Designing a nanobody against a phage tail assembly protein from Eubacteriales

The starting design was a 120-residue nanobody (VHH) that lay against its target, a phage tail assembly protein from Eubacteriales, mainly through CDR2, CDR3 and one face of its framework. All structures and binding effects described here were computed by a prediction model, and none was measured.

Target sequence: MSKEKELNLKTVQEDAAEAERVAEEAKREQDAGSYTHTFKMPFQWKGRTFESLTFDWTVLKGKDHLEIEQELLAKGRTLVSPAFTGDFLAGMAARACTERDEKGKRVIDGQAVEEMDMADFQAITRKARGFLLRAG

Starting nanobody sequence: EVQLVESGGGLVQPGGSLRLSCAASGFTDSIRVMAWFRQAPGKEREFVAESIRGKRPLYGASVVGRFTMSRDDSKNTVYLQMNSLRAEDTAVYYCAARRSRDPDEPYDYWGQGTLVTVSS

Computed backbone of the complex, before any changes:
Amino acid sequence: MSKEKELNLKTVQEDAAEAERVAEEAKREQDAGSYTHTFKMPFQWKGRTFESLTFDWTVLKGKDHLEIEQELLAKGRTLVSPAFTGDFLAGMAARACTERDEKGKRVIDGQAVEEMDMADFQAITRKARGFLLRAG
Amino acid sequence: EVQLVESGGGLVQPGGSLRLSCAASGFTDSIRVMAWFRQAPGKEREFVAESIRGKRPLYGASVVGRFTMSRDDSKNTVYLQMNSLRAEDTAVYYCAARRSRDPDEPYDYWGQGTLVTVSS
Repeated sequence: MSKEKELNLKTVQEDAAEAERVAEEAKREQDAGSYTHTFKMPFQWKGRTFESLTFDWTVLKGKDHLEIEQELLAKGRTLVSPAFTGDFLAGMAARACTERDEKGKRVIDGQAVEEMDMADFQAITRKARGFLLRAG
Repeated sequence: EVQLVESGGGLVQPGGSLRLSCAASGFTDSIRVMAWFRQAPGKEREFVAESIRGKRPLYGASVVGRFTMSRDDSKNTVYLQMNSLRAEDTAVYYCAARRSRDPDEPYDYWGQGTLVTVSS
């Protein structure tokens, strides 16, 4: 095998290994940006029962932050430092939740998150807060 | 009137890949949200992916990491790249569209679907 052919083979192998490593890094980054919560007692909400919920924090943008603030203002909430309050974090979770009904409507809103058992609420909102701190 | 036409379905082996397309026609300028759903025999229609203009796609838990949704606004077309396919991905895949960005509103328009079968 010529030196040029042998060198080309090494380059192809190195490119393939790098592509696999980059794909694994992208998958880890995506996994770090999502959270699947498993309920000890299945969560019931508006006629549906959930054993788990998945939240993809990476879909959130600055526009979502502003829209959550507007929703809280409409409820009469005084906004001093909204980004770390429980109702703000519940709003983040609602927008990151992957659940839709058969007509494509959102199933989990901020109120749904607020109605969860305390342990579930804290687990979910803690992950939302963690994403905010890593993004900042 | 908006019409959605899916294409790209077919038979594929486990571990394989397929790319679905959904072309929108009609008065599409105000379409803000497009999505993919699927329905397996005997099951309710299940959310797969959603694309809102200017935001990253949102994926259902069963497909995240394996499916990638993309959008070509110049062609009013969305795509679903399905990798690492499994038998449980067998379903009719539907394209859907919504004018409202309000997540509490249902999708207004639905395609007729394209069949994806994942089998040895």

Residues were numbered sequentially along each chain, without an antibody scheme. The target loop from Arg100 to Arg106 rested against the binder's CDR3 and its framework residues Phe37, Arg45, Phe47 and Trp110. Salt bridges held both ends, joining binder Glu50 to target Arg100 and binder Asp104 to target Arg106. CDR2 also covered a second patch, comprising target Thr58, Val59, Lys61, Asp64 and Thr98. Each variant was made from the running best and compared with it, beginning with this design.

1. Pro103Met, in CDR3, was predicted to bind worse. The proline had packed against target Arg106 and shared a backbone hydrogen bond with it, whereas the variant could not be placed confidently on the target. Proline restricts its own backbone, so a flexible methionine may have loosened the loop shape behind that bond.

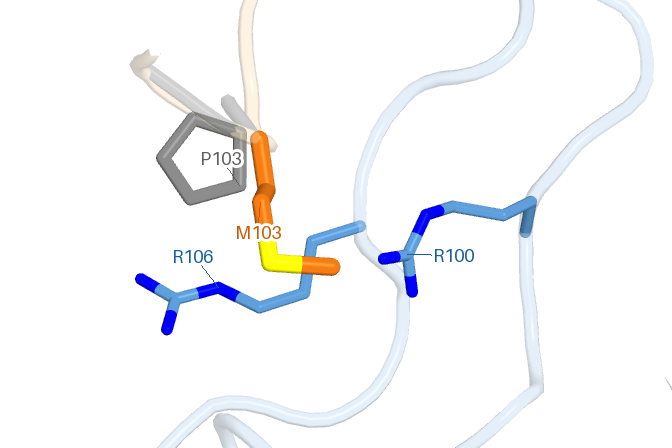
Pro103Met is overlaid on the earlier pose near target Arg100 and Arg106, with the old side chain gray, the new one orange and target residues blue. In every panel, a dashed line is a polar contact in that particular model; the description keeps to bonds found in a majority of the models.

2. Glu50Tyr in CDR2, with Arg98Asn and Tyr107Gly in CDR3, was computed to be unfavorable. Binder Glu50 had paired with target Arg100, while binder Tyr107 had packed on target Gly104 and binder Arg98 had only grazed it. No reliable pose emerged. Losing the acid or the aromatic ring at 107 could have been costly, but the effects were not separable.

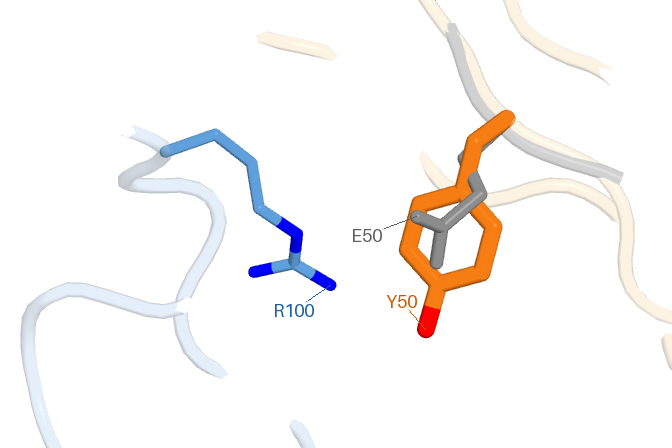
Glu50Tyr is shown beside target Arg100, with the variant laid onto the earlier pose.

3. With Tyr59Gln in CDR2, the nanobody was less likely to bind, by the model. The tyrosine had only brushed target Thr98, and the variant's placement was uncertain, so the contacts did not explain the result.

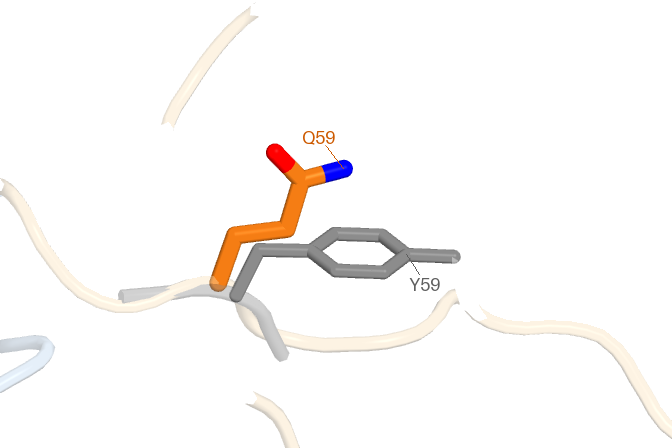
Tyr59Gln is shown with no target residue close enough to draw.

4. Leu58Arg, also in CDR2, gave worse predicted binding. The leucine had packed against target Val59 and Thr98, whose methyl groups suit a nonpolar partner. The arginine's contacts could not be established, but a long, charged side chain probably fitted that surface poorly, especially with target Arg100 nearby.

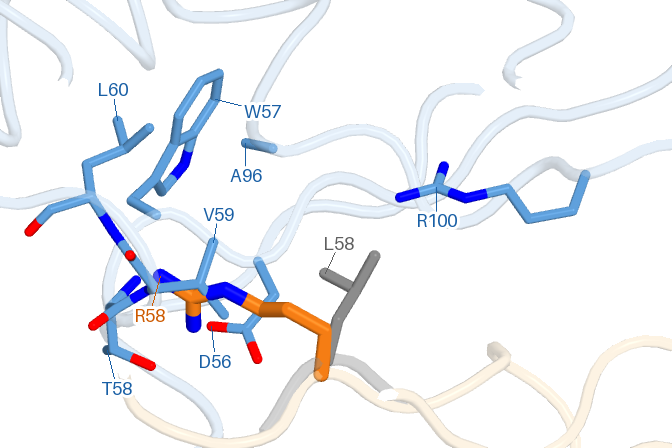
Leu58Arg is superimposed on the earlier pose among target residues including Asp56, Val59 and Arg100.

5. Leu58His was computed to be unfavorable too. The model found no dependable arrangement to replace the leucine's packing on target Val59 and Thr98. That both a polar ring and a charged chain fared worse suggested a preference for leucine's shape and nonpolar character.

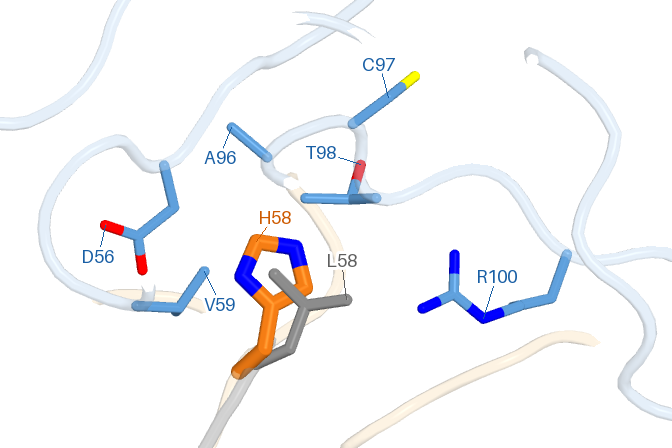
Leu58His is laid onto the earlier pose near target Val59, Thr98 and Arg100.

6. Combining Pro57Val in CDR2 with Pro103Ala and Asp104Ser in CDR3 made binding less likely, by the model. Binder Pro57 had lightly touched target Asp56 and Val59, and the other two residues had engaged target Arg106. The new pose was unresolved. Serine could not keep the salt bridge, and removing two prolines may have loosened the loops, but no single cause was isolated.

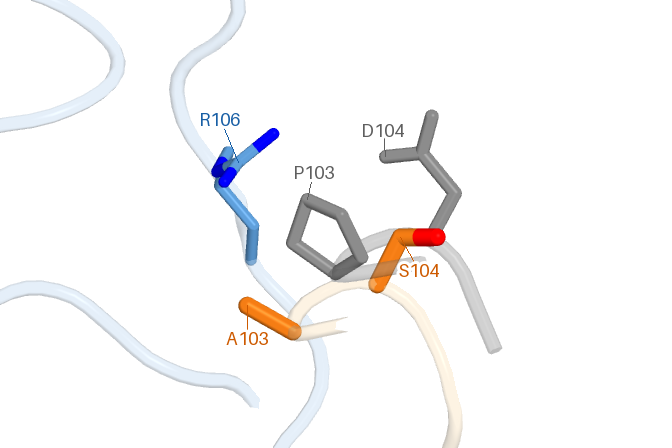
Pro103Ala and Asp104Ser are shown with target Arg106.

7. The CDR2 variant Arg56Leu was predicted to bind worse. The arginine had rested against target Thr58, and the leucine could not be located with confidence. This position may have preferred a long, positively charged side chain, although the starting pose showed no salt bridge to support that reading.

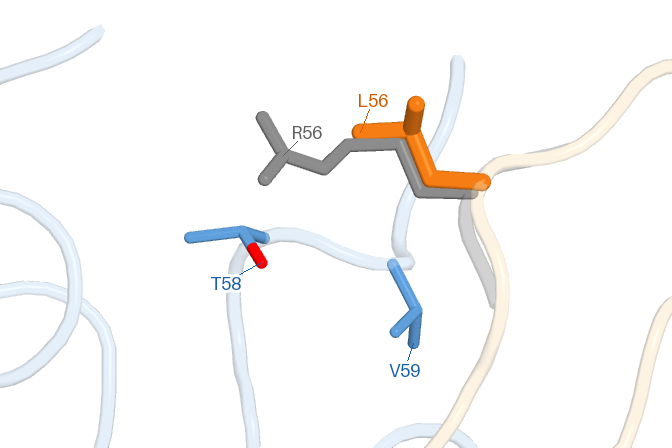
Arg56Leu is overlaid on the earlier pose beside target Thr58 and Val59.

8. Asp29Ser, Leu58His and Pro103Glu, one edit in each CDR, were together computed to be unfavorable. Binder Asp29 had made no lasting target contact, whereas Leu58 had packed on target Val59 and Thr98, and Pro103 on target Arg106. No trustworthy pose resulted. Leu58His had already been unfavorable alone, so little could be learned about the other two edits.

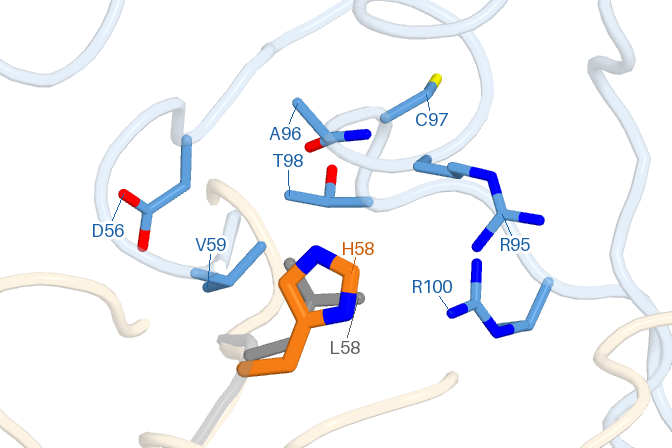
Leu58His is superimposed on the earlier pose near target Val59, Arg95, Thr98 and Arg100.

9. Asp104Glu, in CDR3, left the nanobody less likely to bind, by the model. The aspartate had formed a salt bridge with target Arg106, and the glutamate's contacts remained uncertain. Because the edit kept the charge and added just one methylene group, the position appeared to depend on geometry, with a negative charge alone being insufficient.

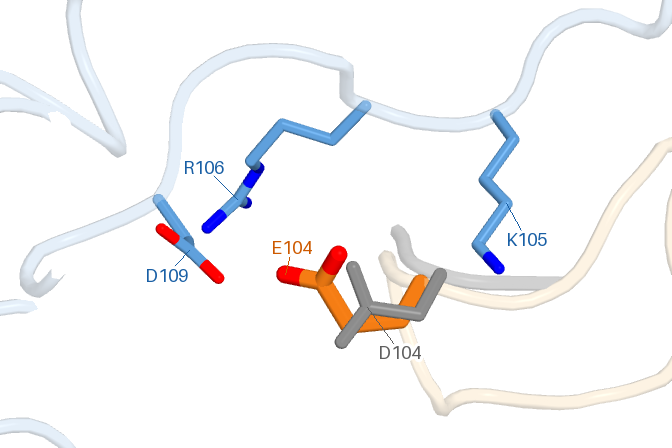
Asp104Glu is shown with target Lys105, Arg106 and Asp109.

10. Leu58Asn in CDR2, with Arg98Gln and Arg101Asp in CDR3, was predicted to bind worse. Binder Leu58 had supplied nonpolar packing, and Arg98 had scarcely reached the target. Binder Arg101 had paired with target Glu67 while lying near the like charge of target Lys63. The variant had no convincing placement. A polar residue at 58 was a plausible cause, but the blame could not be assigned.

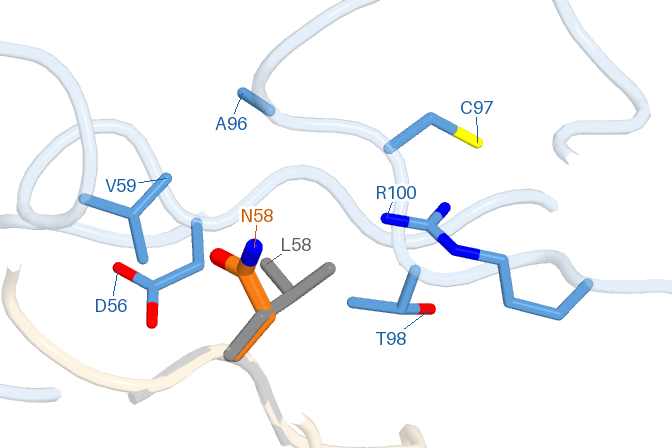
Leu58Asn is laid onto the earlier pose near target Asp56, Val59 and Thr98.

11. The model found binding less likely with Glu50Arg and Arg56Thr in CDR2 and Pro106Tyr in CDR3. The original residues had, respectively, paired with target Arg100, leaned on target Thr58, and packed against target Lys103 and Lys105. Their replacements' contacts were undetermined. An arginine facing target Arg100 could have turned attraction into repulsion, though either other edit may have contributed.

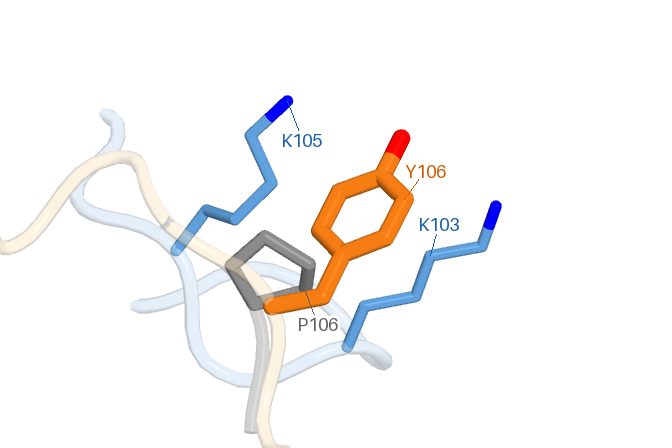
Pro106Tyr is overlaid on the earlier pose beside target Lys103 and Lys105.

12. Pro106Ile, alone in CDR3, was computed to be unfavorable. The proline had lain against target Lys103 and Lys105, and the variant settled into no clear pose. Since isoleucine is also nonpolar, proline's compact ring or constrained backbone was probably what mattered.

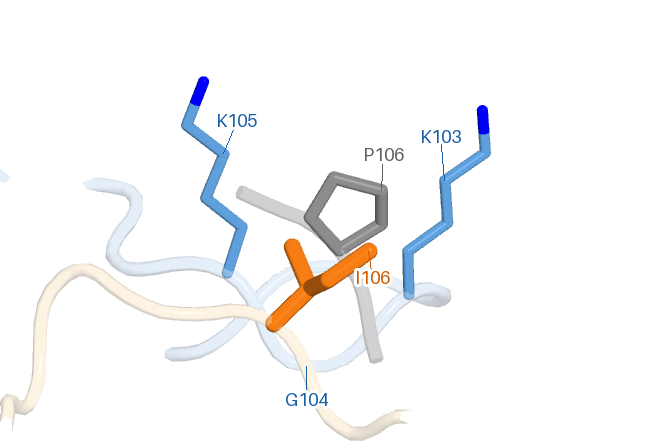
Pro106Ile is shown with target Lys103, Gly104 and Lys105.

13. Worse binding was predicted for Gly54Arg and Lys55Phe in CDR2 combined with Pro103Val in CDR3. The backbone of binder Gly54 had hydrogen-bonded to target Lys61, binder Lys55 had paired with target Asp64, and binder Pro103 had met target Arg106. The edits put a positive charge near target Lys61 and removed both a salt-bridging group and a rigid ring. Without a secure pose, each remained a possible cause.

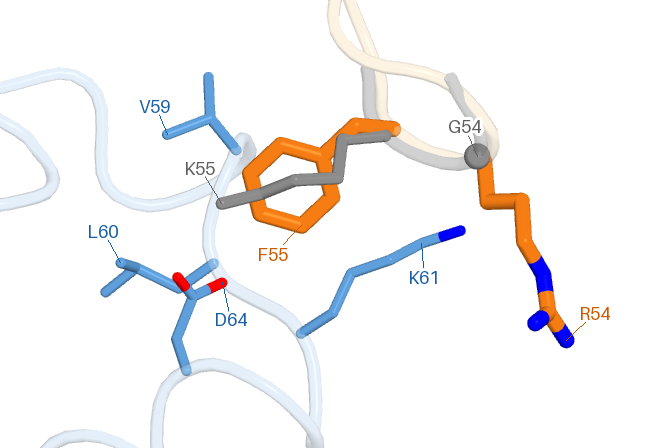
Lys55Phe and Gly54Arg are superimposed on the earlier pose near target Val59, Leu60, Lys61 and Asp64.

14. Tyr107Arg, in CDR3, made binding less likely, by the model, so the starting design remained the running best. The tyrosine had packed on target Gly104 and shared a backbone hydrogen bond with target Lys103. The new contacts could not be read reliably. A flat ring can lie close against a glycine, whereas arginine may have been repelled by the flanking target lysines.

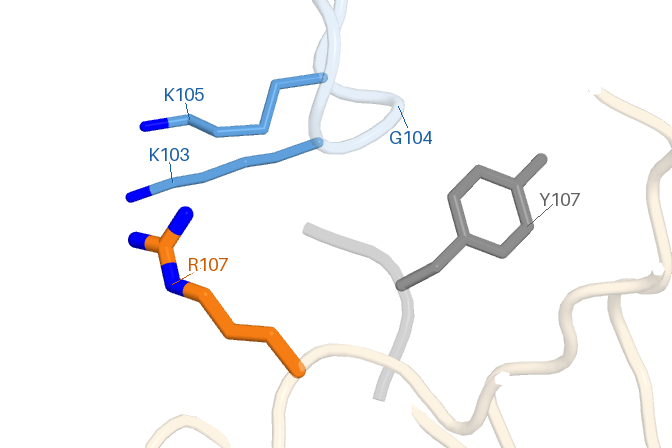
Tyr107Arg is laid onto the earlier pose beside target Lys103, Gly104 and Lys105.

15. Lys55Arg and Arg56Lys in CDR2, with Arg101Asp in CDR3, were predicted to bind far better, and this variant became the running best. Binder Arg55 kept the salt bridge to target Asp64, gained a hydrogen bond to the backbone of target Val59 and packed on target Lys61, although it lay near the positive target Lys63. Arginine's broad guanidinium group can reach several partners at once, which may have helped. Binder Lys56 only skimmed target Thr58 and Val59. Binder Asp101 had no stable contact, having given up both the bridge to target Glu67 and the like-charge encounter with target Lys63. Binder Ala61 also lost its packing on target Thr54. The gain belonged to the three edits together, since none was tested alone.

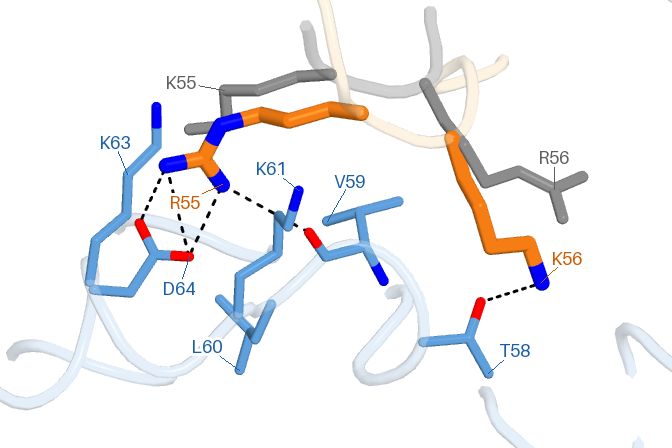
Lys55Arg and Arg56Lys are shown with target residues including Thr58, Val59, Lys61, Lys63 and Asp64.

16. Leu58Asn in CDR2, with Pro103Ala and Glu105Leu in CDR3, was computed to be strongly unfavorable against the new running best. Binder Leu58 had packed on target Val59 and Thr98, and binder Pro103 on target Arg106, while binder Glu105 had only grazed the target loop. The variant could not be positioned reliably, perhaps because both patches were disturbed at once.

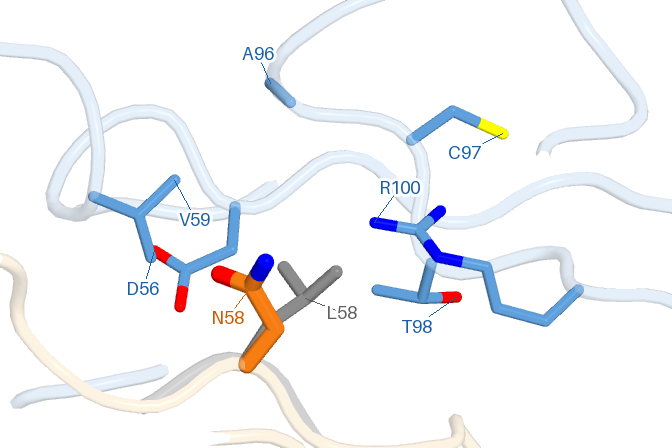
Leu58Asn is overlaid on the earlier pose near target Val59, Thr98 and Arg100.

17. The adjacent CDR2 edits Lys56Glu, Pro57Glu and Leu58Gln gave far worse predicted binding and were not kept. The first two positions had made only glancing contacts, while the leucine had packed on target Val59 and Thr98. No credible pose was found. Polarity at 58 and new acids near target Asp56 were both possible explanations.

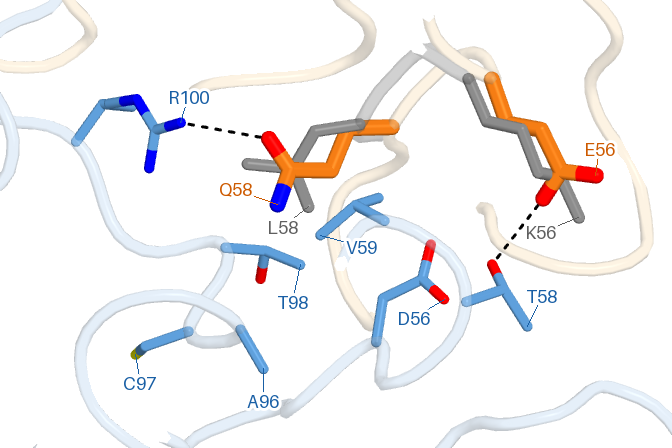
Leu58Gln and Lys56Glu are shown with target residues including Asp56, Thr58, Val59 and Thr98.

18. Val33Ala, in CDR1, was computed to be favorable and was carried forward. Neither residue touched the target consistently, and binder Pro106 lost its packing on target Lys103, so the contacts did not explain the gain. The smaller side chain may have let neighboring loops settle differently.

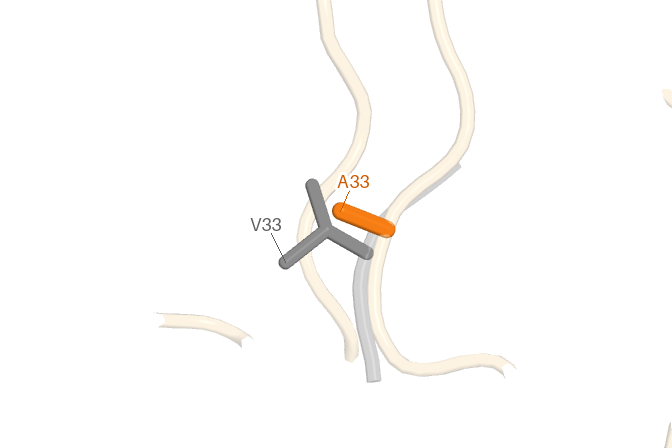
Val33Ala is shown with no target residue near enough to draw.

The best design overall carried Val33Ala, Lys55Arg, Arg56Lys and Arg101Asp. It was predicted to bind far better than the start, with moderate confidence in its modelled interface.

Final nanobody sequence: EVQLVESGGGLVQPGGSLRLSCAASGFTDSIRAMAWFRQAPGKEREFVAESIRGRKPLYGASVVGRFTMSRDDSKNTVYLQMNSLRAEDTAVYYCAARRSDDPDEPYDYWGQGTLVTVSS

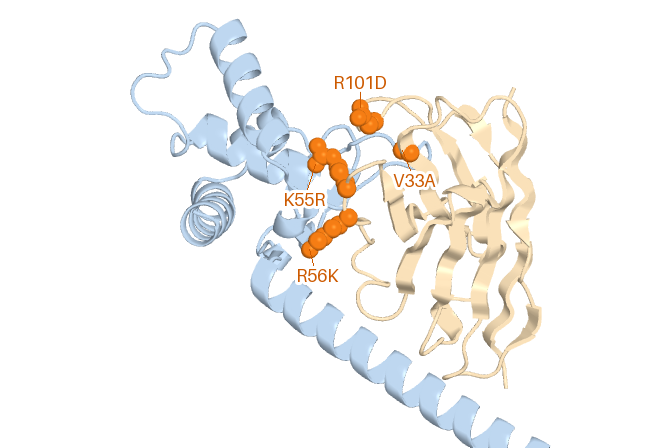
The final complex shows the target in pale blue and the binder in pale orange, with side chains that differ from the start as orange spheres.

In the final model, binder Lys56 formed a salt bridge with target Glu29 and binder Asp101 formed one with target Lys63, although neither bridge was evident when those edits were introduced. Binder Val64 also packed on target Gln30. Some like charges remained close, with binder Glu44 near target Glu102 and binder Arg55 near target Lys63 and Arg95.

Against the target's basic loop, the predictions favored a binder with well-placed acids and rigid rings. Binder Glu50 and the short Asp104 met the loop's arginines, Pro103 and Pro106 packed along it, and aromatic Phe37, Phe47, Tyr107 and Trp110 lay against it. At the second patch they favored nonpolar Leu58, with Gly54 and Tyr59 retained, and the combination of Arg55, Lys56 and acidic Asp101. A small alanine was preferred to valine at binder position 33. The predictions argued against polar or charged side chains at binder position 58, leucine at 56, arginine at 107, a longer acid at 104, and replacing either CDR3 proline.